Designing an antibody Fv against a DUF4411 domain-containing protein

The target is a bacterial DUF4411 domain-containing protein. The site is a largely helical surface with adjoining loops, where hydrophobic side chains lie among charged ones.

Target sequence: MSYIFDTSAFSQLFRNYYRGRFPTLWGQFDSLVQAGSITATREVAREIEDGPVATLRDWAKGQKPLFPSPAAEEGAFVSKIFAVRHFQQVIEQKKLLKGGKNADPFVIARAAVLEATVVTIEGKPKNGAKIPNICEHFKIDCVSLEGFMEREDWSF

Starting Fv: VH: QVQLVQSGAEVKKPGSSVKVSCKASGGTSSSGGTNWVRQAPGQGLEWMGGINPKIDVINYAQKFQGRVTITADKSTSTAYMELSSLRSEDTAVYYCARRDKALPLWSDALAVWGQGTTVTVSS VL: QSVLTQPPSASGTPGQRVTISCSGSSSNIGESSVNWYQQLPGTAPKLLIYDDSYRPSGVPDRFSGSKSGTSASLAISGLQSEDEADYYCAAEDSSLGALVFGGGIKLTVL

Computed backbone of the complex, before any changes:
Amino acid sequence: MSYIFDTSAFSQLFRNYYRGRFPTLWGQFDSLVQAGSITATREVAREIEDGPVATLRDWAKGQKPLFPSPAAEEGAFVSKIFAVRHFQQVIEQKKLLKGGKNADPFVIARAAVLEATVVTIEGKPKNGAKIPNICEHFKIDCVSLEGFMEREDWSF
Amino acid sequence: QVQLVQSGAEVKKPGSSVKVSCKASGGTSSSGGTNWVRQAPGQGLEWMGGINPKIDVINYAQKFQGRVTITADKSTSTAYMELSSLRSEDTAVYYCARRDKALPLWSDALAVWGQGTTVTVSS
Amino acid sequence: QSVLTQPPSASGTPGQRVTISCSGSSSNIGESSVNWYQQLPGTAPKLLIYDDSYRPSGVPDRFSGSKSGTSASLAISGLQSEDEADYYCAAEDSSLGALVFGGGIKLTVL
């Protein structure tokens, strides 16, 4: 199993599970990162840097290979996402609300190219254009953080 | 293990077109798409573009935009690269290359290469 | 004109350690993985190093890769005559939206 985490999934994990109190969880997470089973994008790293979770910011700085810039193939897939006018409009609006940054299309594109599962805490509103909506449109596997834990058979 | 087998050598006149094929066999899994890389005599490697039919994307290097057409046939596991308006400077070996899921990480590396197709453009 | 810069040639004697360099920019090596390819005369390129420093199965451990800032290096220890080949670095470039290669370096084993 290979996973692409968005900013929301990282933030929830780092905020809700302190390393000193959940050593088994973090041992398993760190193993998946070291094995290359968890990855993300440069744009996620940019959102983390501007975000409020200090332990996540500090951790992400030590994980440069986890946050590569987009490959040419990923850029091409971002263009496909933007070719759907509804998705483009919502992504651009969200970018404005987030201070000019939105990793969503890049997270989805990397998952498409790598045939990986997106991990996000975003909901799937009816007729929406959040990560789960776009993933459903393009038939990209997408789970919640709890769904990721279930697939990895995590129980604590 | 995935293998890539390319079509045979071609001799072309300036102004014509060439279409090179690249057939994948032997493996069932792949990551990313098929890339086309050329090498002029005594020169280095130059990426031309790529196609990933699973996710329906095609991209081209800016230098070749408008002259190159990359297509694929999923039913035969074959990718094609067609270069039009050939010039003597297009004399090169043309390679196809792909990622391979046998690598332990989600690498962008081109692990599998075709044998190359020599295209000679002469007046 | 290659986006990634490599010296055109290098040489060494059997048993020696040689280092092959590759210089790029923040839009490629600075934020993307570096891969290395070996090309023996008359053959297709072969993946030698991926993801800056990892060896695919079948590549001897005397080949090693490293990256610092916008530069990458391939080191070959215990140089052997069969290492005589052309070596290319490669990376994705985000400003071009393209895969880019170094110009290649011809390694001669004396």

All structures and binding outcomes here are computational predictions, not measurements. Numbering is sequential along each chain; binder residues are labelled VH or VL, and unlabelled residues belong to the target.

1. The first mutant combines VH G32Y in CDR-H1 with VH W106N in CDR-H3. The glycine only grazes Glu73 and Val113, while the tryptophan rests against Ser2, Gly36 and Leu114. Following these replacements, the Fv is predicted to bind far less tightly than the starting design, our initial baseline. No reliable bound arrangement emerges, so contacts cannot tell us which replacement is responsible.

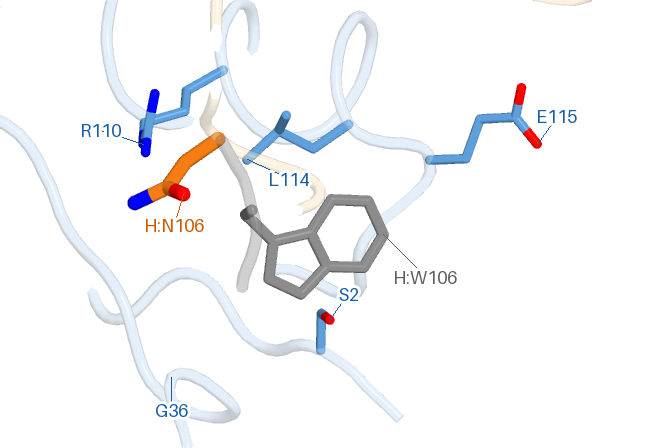
VH W106N near Ser2, Gly36 and Leu114, with the old side chain gray, the new one orange and target residues blue. In every panel, a dashed line is a polar contact in that particular model; some don't hold up in repeat predictions, and the text doesn't count them.

2. Next come VH I55W in CDR-H2 and VH D108Y in CDR-H3. The isoleucine touches Phe77, Ala112 and Val113; the aspartate makes no lasting contact. Carrying both, the Fv is predicted to bind better and becomes the baseline. The tryptophan reaches Phe138 and Ile140 and hydrogen-bonds to the Ala112 backbone. The tyrosine lies against Ala71, Glu74, Val113 and Leu114, hydrogen-bonding to Glu74. Together they probably bury enough surface to outweigh a lost salt bridge between VH Asp56 and Lys80.

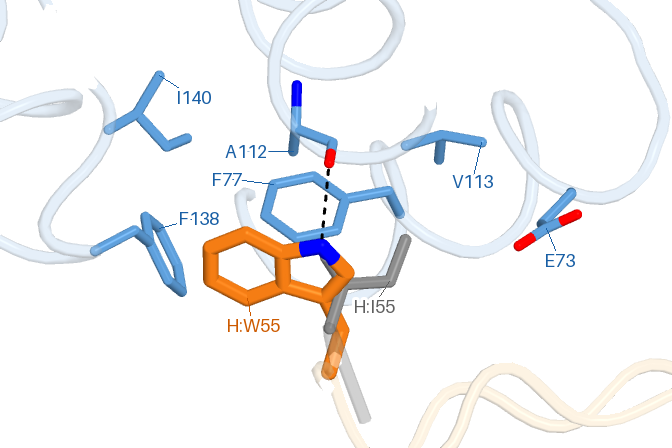
VH I55W beside Phe77, Ala112, Phe138 and Ile140.

3. VH K54I replaces a CDR-H2 lysine salt-bridged to Glu115, and VL S32N a CDR-L1 serine hydrogen-bonded to Ser69. Assessed for target binding, this mutant is predicted to be far weaker than the baseline. The asparagine still bonds to Ser69, whereas the isoleucine puts hydrocarbon against Glu115. The lost charge pair is the likelier cause, though it is not isolated.

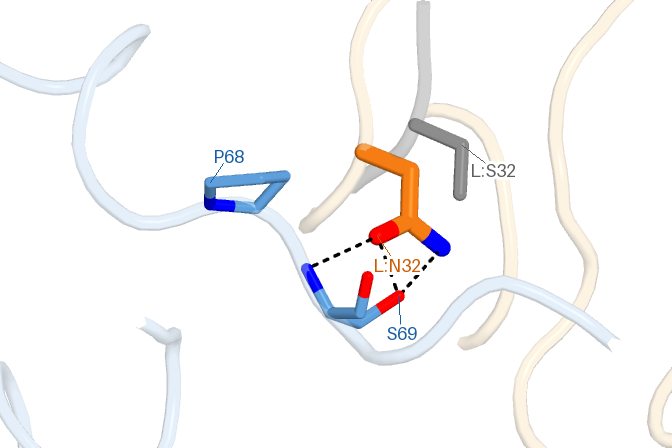
VL S32N beside Pro68 and Ser69.

4. VH N52Y changes a CDR-H2 asparagine hydrogen-bonded to Glu73, while VL E31Y changes a CDR-L1 glutamate paired with Arg42. With these replacements, the Fv is expected to bind much less tightly. VH Tyr52 bonds to Val113 and Glu115 instead of Glu73, and VL Tyr31 lies against Arg42 without a salt bridge. Either lost polar interaction could matter.

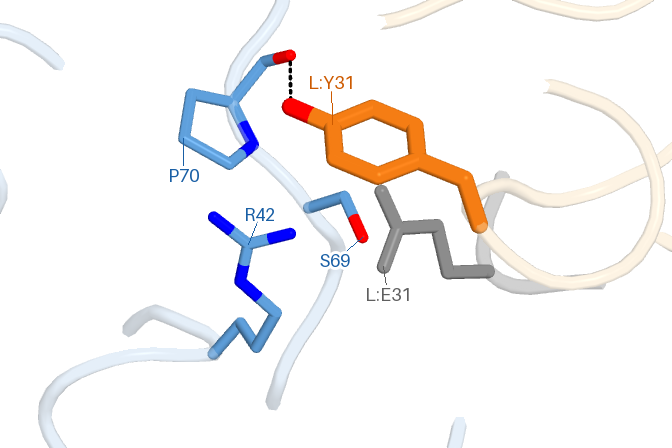
VL E31Y with Arg42, Ser69 and Pro70.

5. VH Y108F removes the hydroxyl that bonds to Glu74, and VL S32E replaces the serine that bonds to Ser69. Carrying this pair, the Fv binds far worse than the baseline in the prediction. The phenylalanine preserves the ring's packing and the glutamate touches Ser69, but both hydrogen bonds disappear, suggesting that contact alone does not substitute for them.

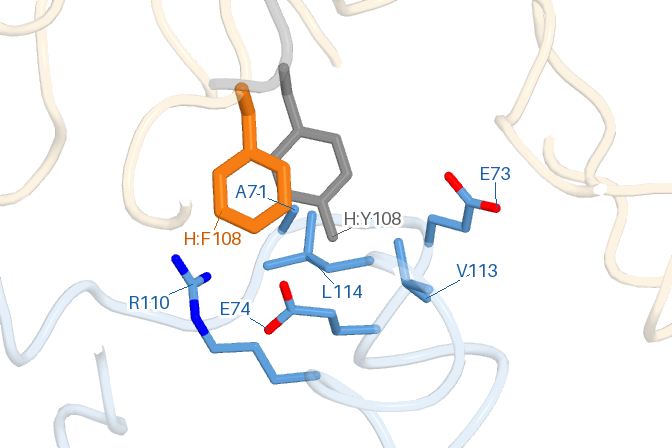
VH Y108F among Ala71, Glu74, Val113 and Leu114.

6. VH Y108R alone replaces the ring spanning Ala71, Glu74, Val113 and Leu114. The mutant's computed binding is much weaker than the baseline's. Arginine gains a salt bridge to Glu73 but gives up Glu74, Val113 and Leu114. Despite the nearby acids, this patch apparently suits a tyrosine better than a positive charge.

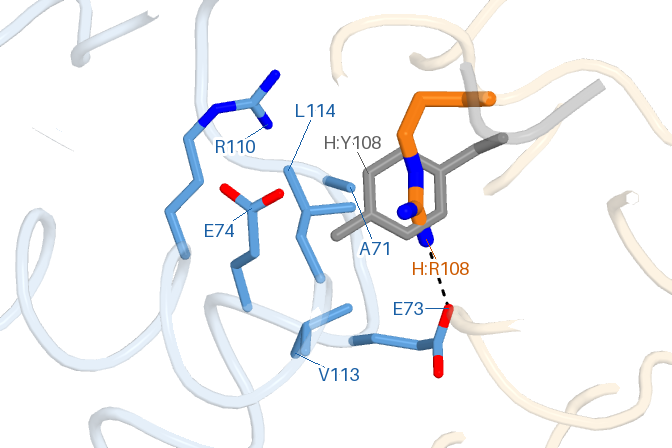
VH Y108R among Ala71, Glu73, Glu74 and Leu114.

7. VL S32Y puts a ring where serine hydrogen-bonds to Ser69. Following this replacement, the Fv is predicted to bind more tightly, and it becomes the baseline. The tyrosine covers Ser69 and Pro70 and bonds to the Pro70 backbone. It probably suits this target loop by adding packing while still supplying a hydrogen bond.

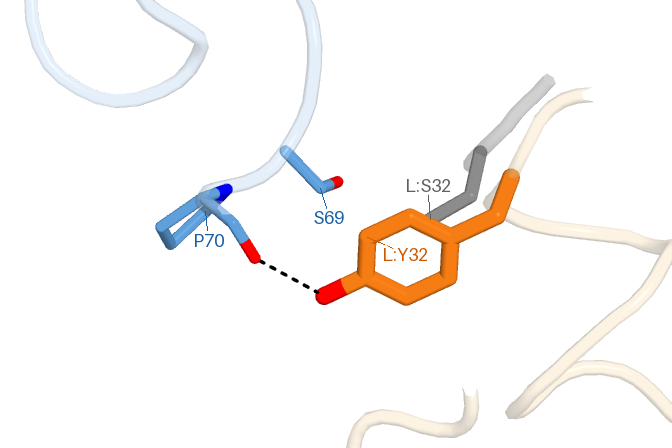
VL S32Y beside Ser69 and Pro70.

8. VL E31D shortens the acid paired with Arg42, and VL E92L replaces a CDR-L3 glutamate that touches Ala71 and bonds to the Ala72 backbone. Carrying both, the Fv is expected to bind far worse. The aspartate loses the salt bridge, presumably for lack of reach, while leucine keeps Ala71 but cannot make the hydrogen bond. Both losses may contribute.

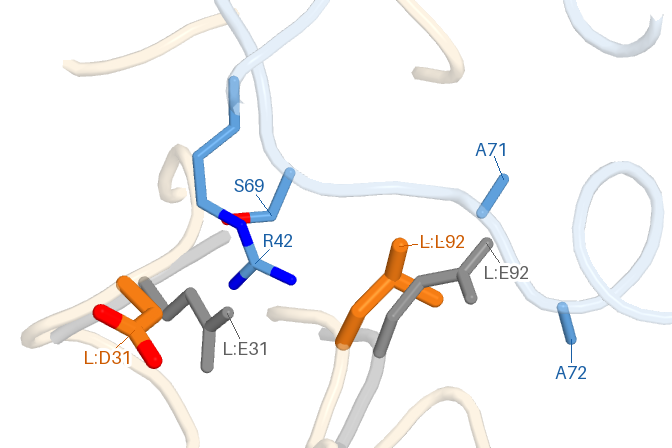
VL E31D and VL E92L with Arg42, Ser69, Ala71 and Ala72.

9. VH N52K exchanges the asparagine bonded to Glu73 for a lysine. When binding is modelled, this mutant holds the target less strongly than the baseline. The lysine pairs with Glu115 and leaves Glu73, much as tyrosine did here. A short amide seems better placed to serve Glu73 than either longer side chain.

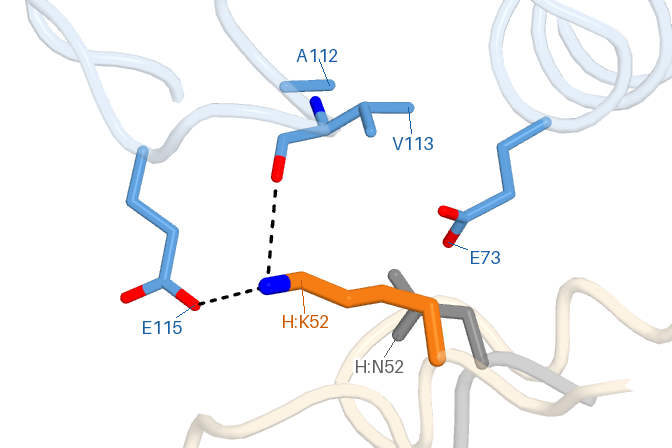
VH N52K near Glu73, Val113 and Glu115.

10. VH S31F alters a CDR-H1 serine touching Leu114 and Glu115, and VH W55H the tryptophan reaching Phe138 and Ile140. After these replacements, the Fv is predicted to bind less tightly. The phenylalanine scarcely meets the target, and the histidine loses Phe138, Ile140 and the bond to Ala112. Poorer packing at either position could explain the result.

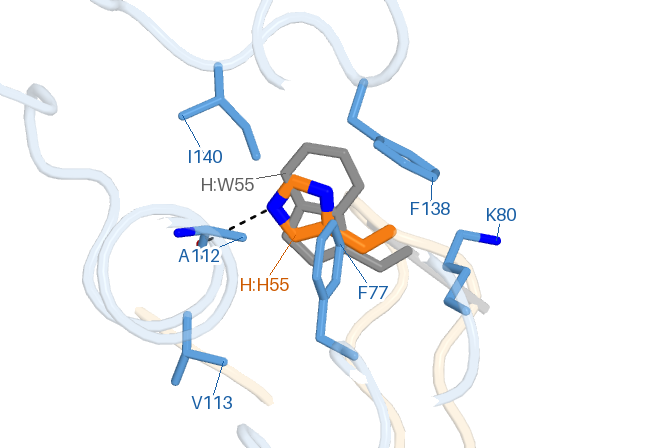
VH W55H among Phe77, Ala112, Phe138 and Ile140.

11. VH W55M changes only that tryptophan, which also contacts Phe77 and Ala112. Carrying methionine, the Fv is predicted to bind worse than the baseline. Like histidine, it keeps these two neighbours but misses Phe138, Ile140 and the Ala112 hydrogen bond. This suggests that the indole's size and NH donor fit the patch particularly well.

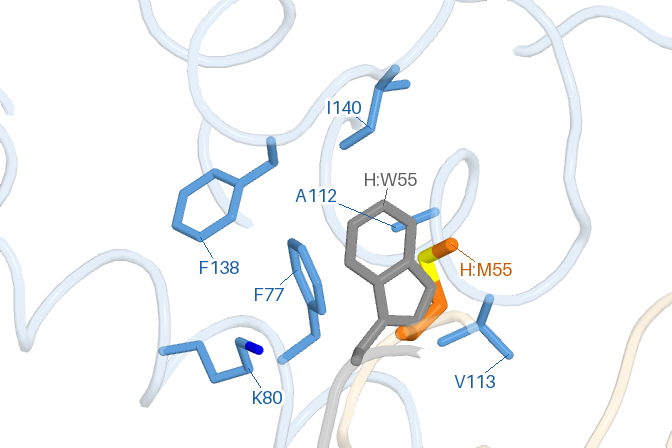
VH W55M among Phe77, Ala112, Phe138 and Ile140.

12. VH V57I adds one carbon to a CDR-H2 valine resting on Ala76 and Phe77. Computed binding is stronger for this mutant, which becomes the baseline. Isoleucine keeps both contacts and adds Glu73 and Lys80, probably filling the space along this helix face more completely.

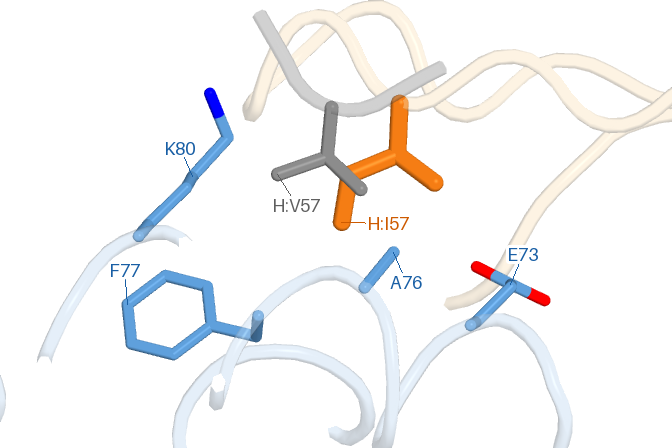
VH V57I beside Glu73, Ala76, Phe77 and Lys80.

13. VL E31Y returns on its own, replacing the glutamate paired with Arg42. Following it, the Fv is expected to bind about as tightly as the baseline, which stays unchanged. Tyrosine lies against Arg42 and hydrogen-bonds to it, apparently compensating for the salt bridge. That points toward VH N52Y as the problem in mutant 4, although the baseline differed then.

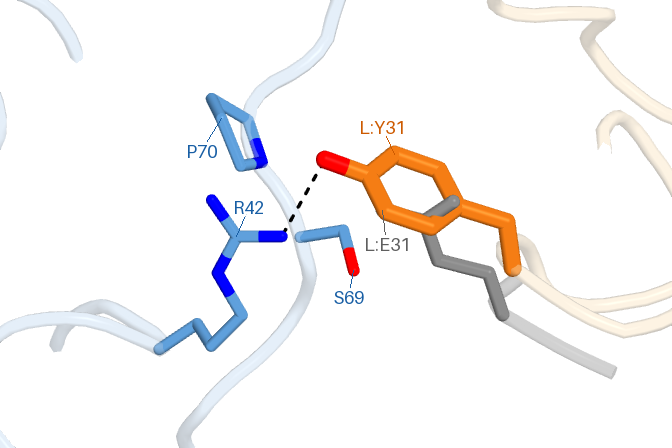
VL E31Y beside Arg42, Ser69 and Pro70.

14. VL E92W replaces the glutamate that touches Ala71 and bonds to the Ala72 backbone. Carrying it, the Fv binds worse in the model. Tryptophan rests on Ala72 without that bond. Ala72 sits at the start of a helix, where exposed backbone NH groups plausibly favor a carboxylate.

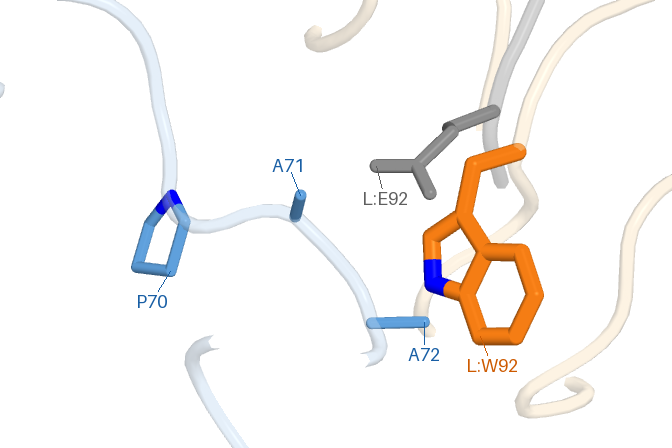
VL E92W near Pro70, Ala71 and Ala72.

15. VL E92F puts a smaller ring in place of the same glutamate, again starting from its Ala71 contact and Ala72 bond. This mutant's predicted binding is weaker than the baseline's. Phenylalanine also touches Ala72 without a hydrogen bond. Taken with leucine and tryptophan, it suggests that the position needs an acceptor.

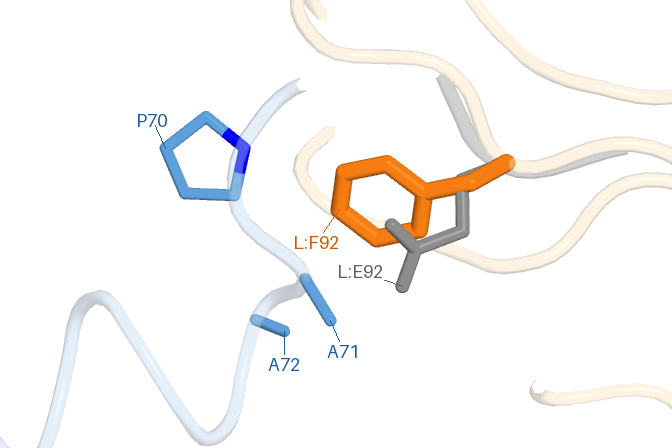
VL E92F near Pro70, Ala71 and Ala72.

16. VH S31V replaces a serine that touches Leu114 and Glu115 and bonds to the Leu114 backbone. With valine, the Fv is predicted to bind about as tightly, and the baseline stands. Valine makes only glancing contact, and the backbone bonds from VH Gly32 and VH Gly33 to the target also disappear. The contacts do not explain why this costs so little.

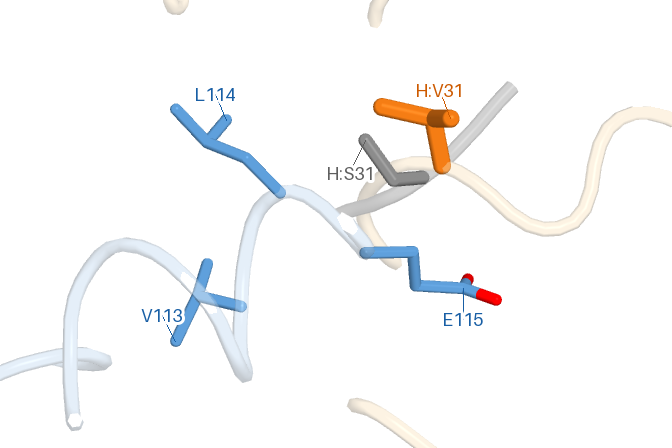
VH S31V beside Val113, Leu114 and Glu115.

The best design is mutant 12, which carries VH I55W, VH V57I, VH D108Y and VL S32Y. It is predicted to bind far better than the starting Fv, with a confidently modelled interface.

Final Fv: VH: QVQLVQSGAEVKKPGSSVKVSCKASGGTSSSGGTNWVRQAPGQGLEWMGGINPKWDIINYAQKFQGRVTITADKSTSTAYMELSSLRSEDTAVYYCARRDKALPLWSYALAVWGQGTTVTVSS VL: QSVLTQPPSASGTPGQRVTISCSGSSSNIGEYSVNWYQQLPGTAPKLLIYDDSYRPSGVPDRFSGSKSGTSASLAISGLQSEDEADYYCAAEDSSLGALVFGGGIKLTVL

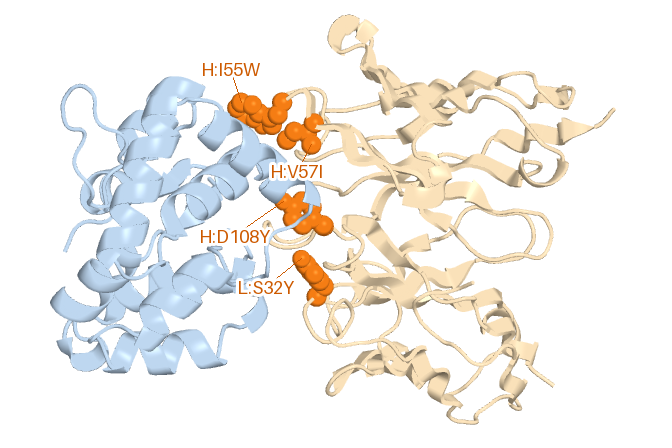
The final complex, with the target pale blue, the Fv pale orange and side chains that differ from the start as orange spheres.

The predictions favor aromatic side chains that both pack and hydrogen-bond: VH Trp55 against Phe77, Ala112 and Phe138, VH Tyr108 across Glu74, Val113 and Leu114, and VL Tyr32 on Ser69 and Pro70. Beside them, they favor the aliphatic VH Ile57 along the helix from Glu73 to Lys80.

They also favor keeping well-placed polar groups: VH Asn52 for Glu73, VL Glu92 for the Ala72 backbone and, on evidence from a paired replacement only, VH Lys54 for Glu115. VH Trp106 is likewise prudent to keep, though never tested alone. There is more freedom at VL position 31, where glutamate or tyrosine can engage Arg42, and at VH position 31, which accepts serine or valine. The changes to avoid are shrinking VH Trp55, making VL Glu92 hydrophobic, and trading the fit of VH Asn52 or VH Tyr108 for a new salt bridge.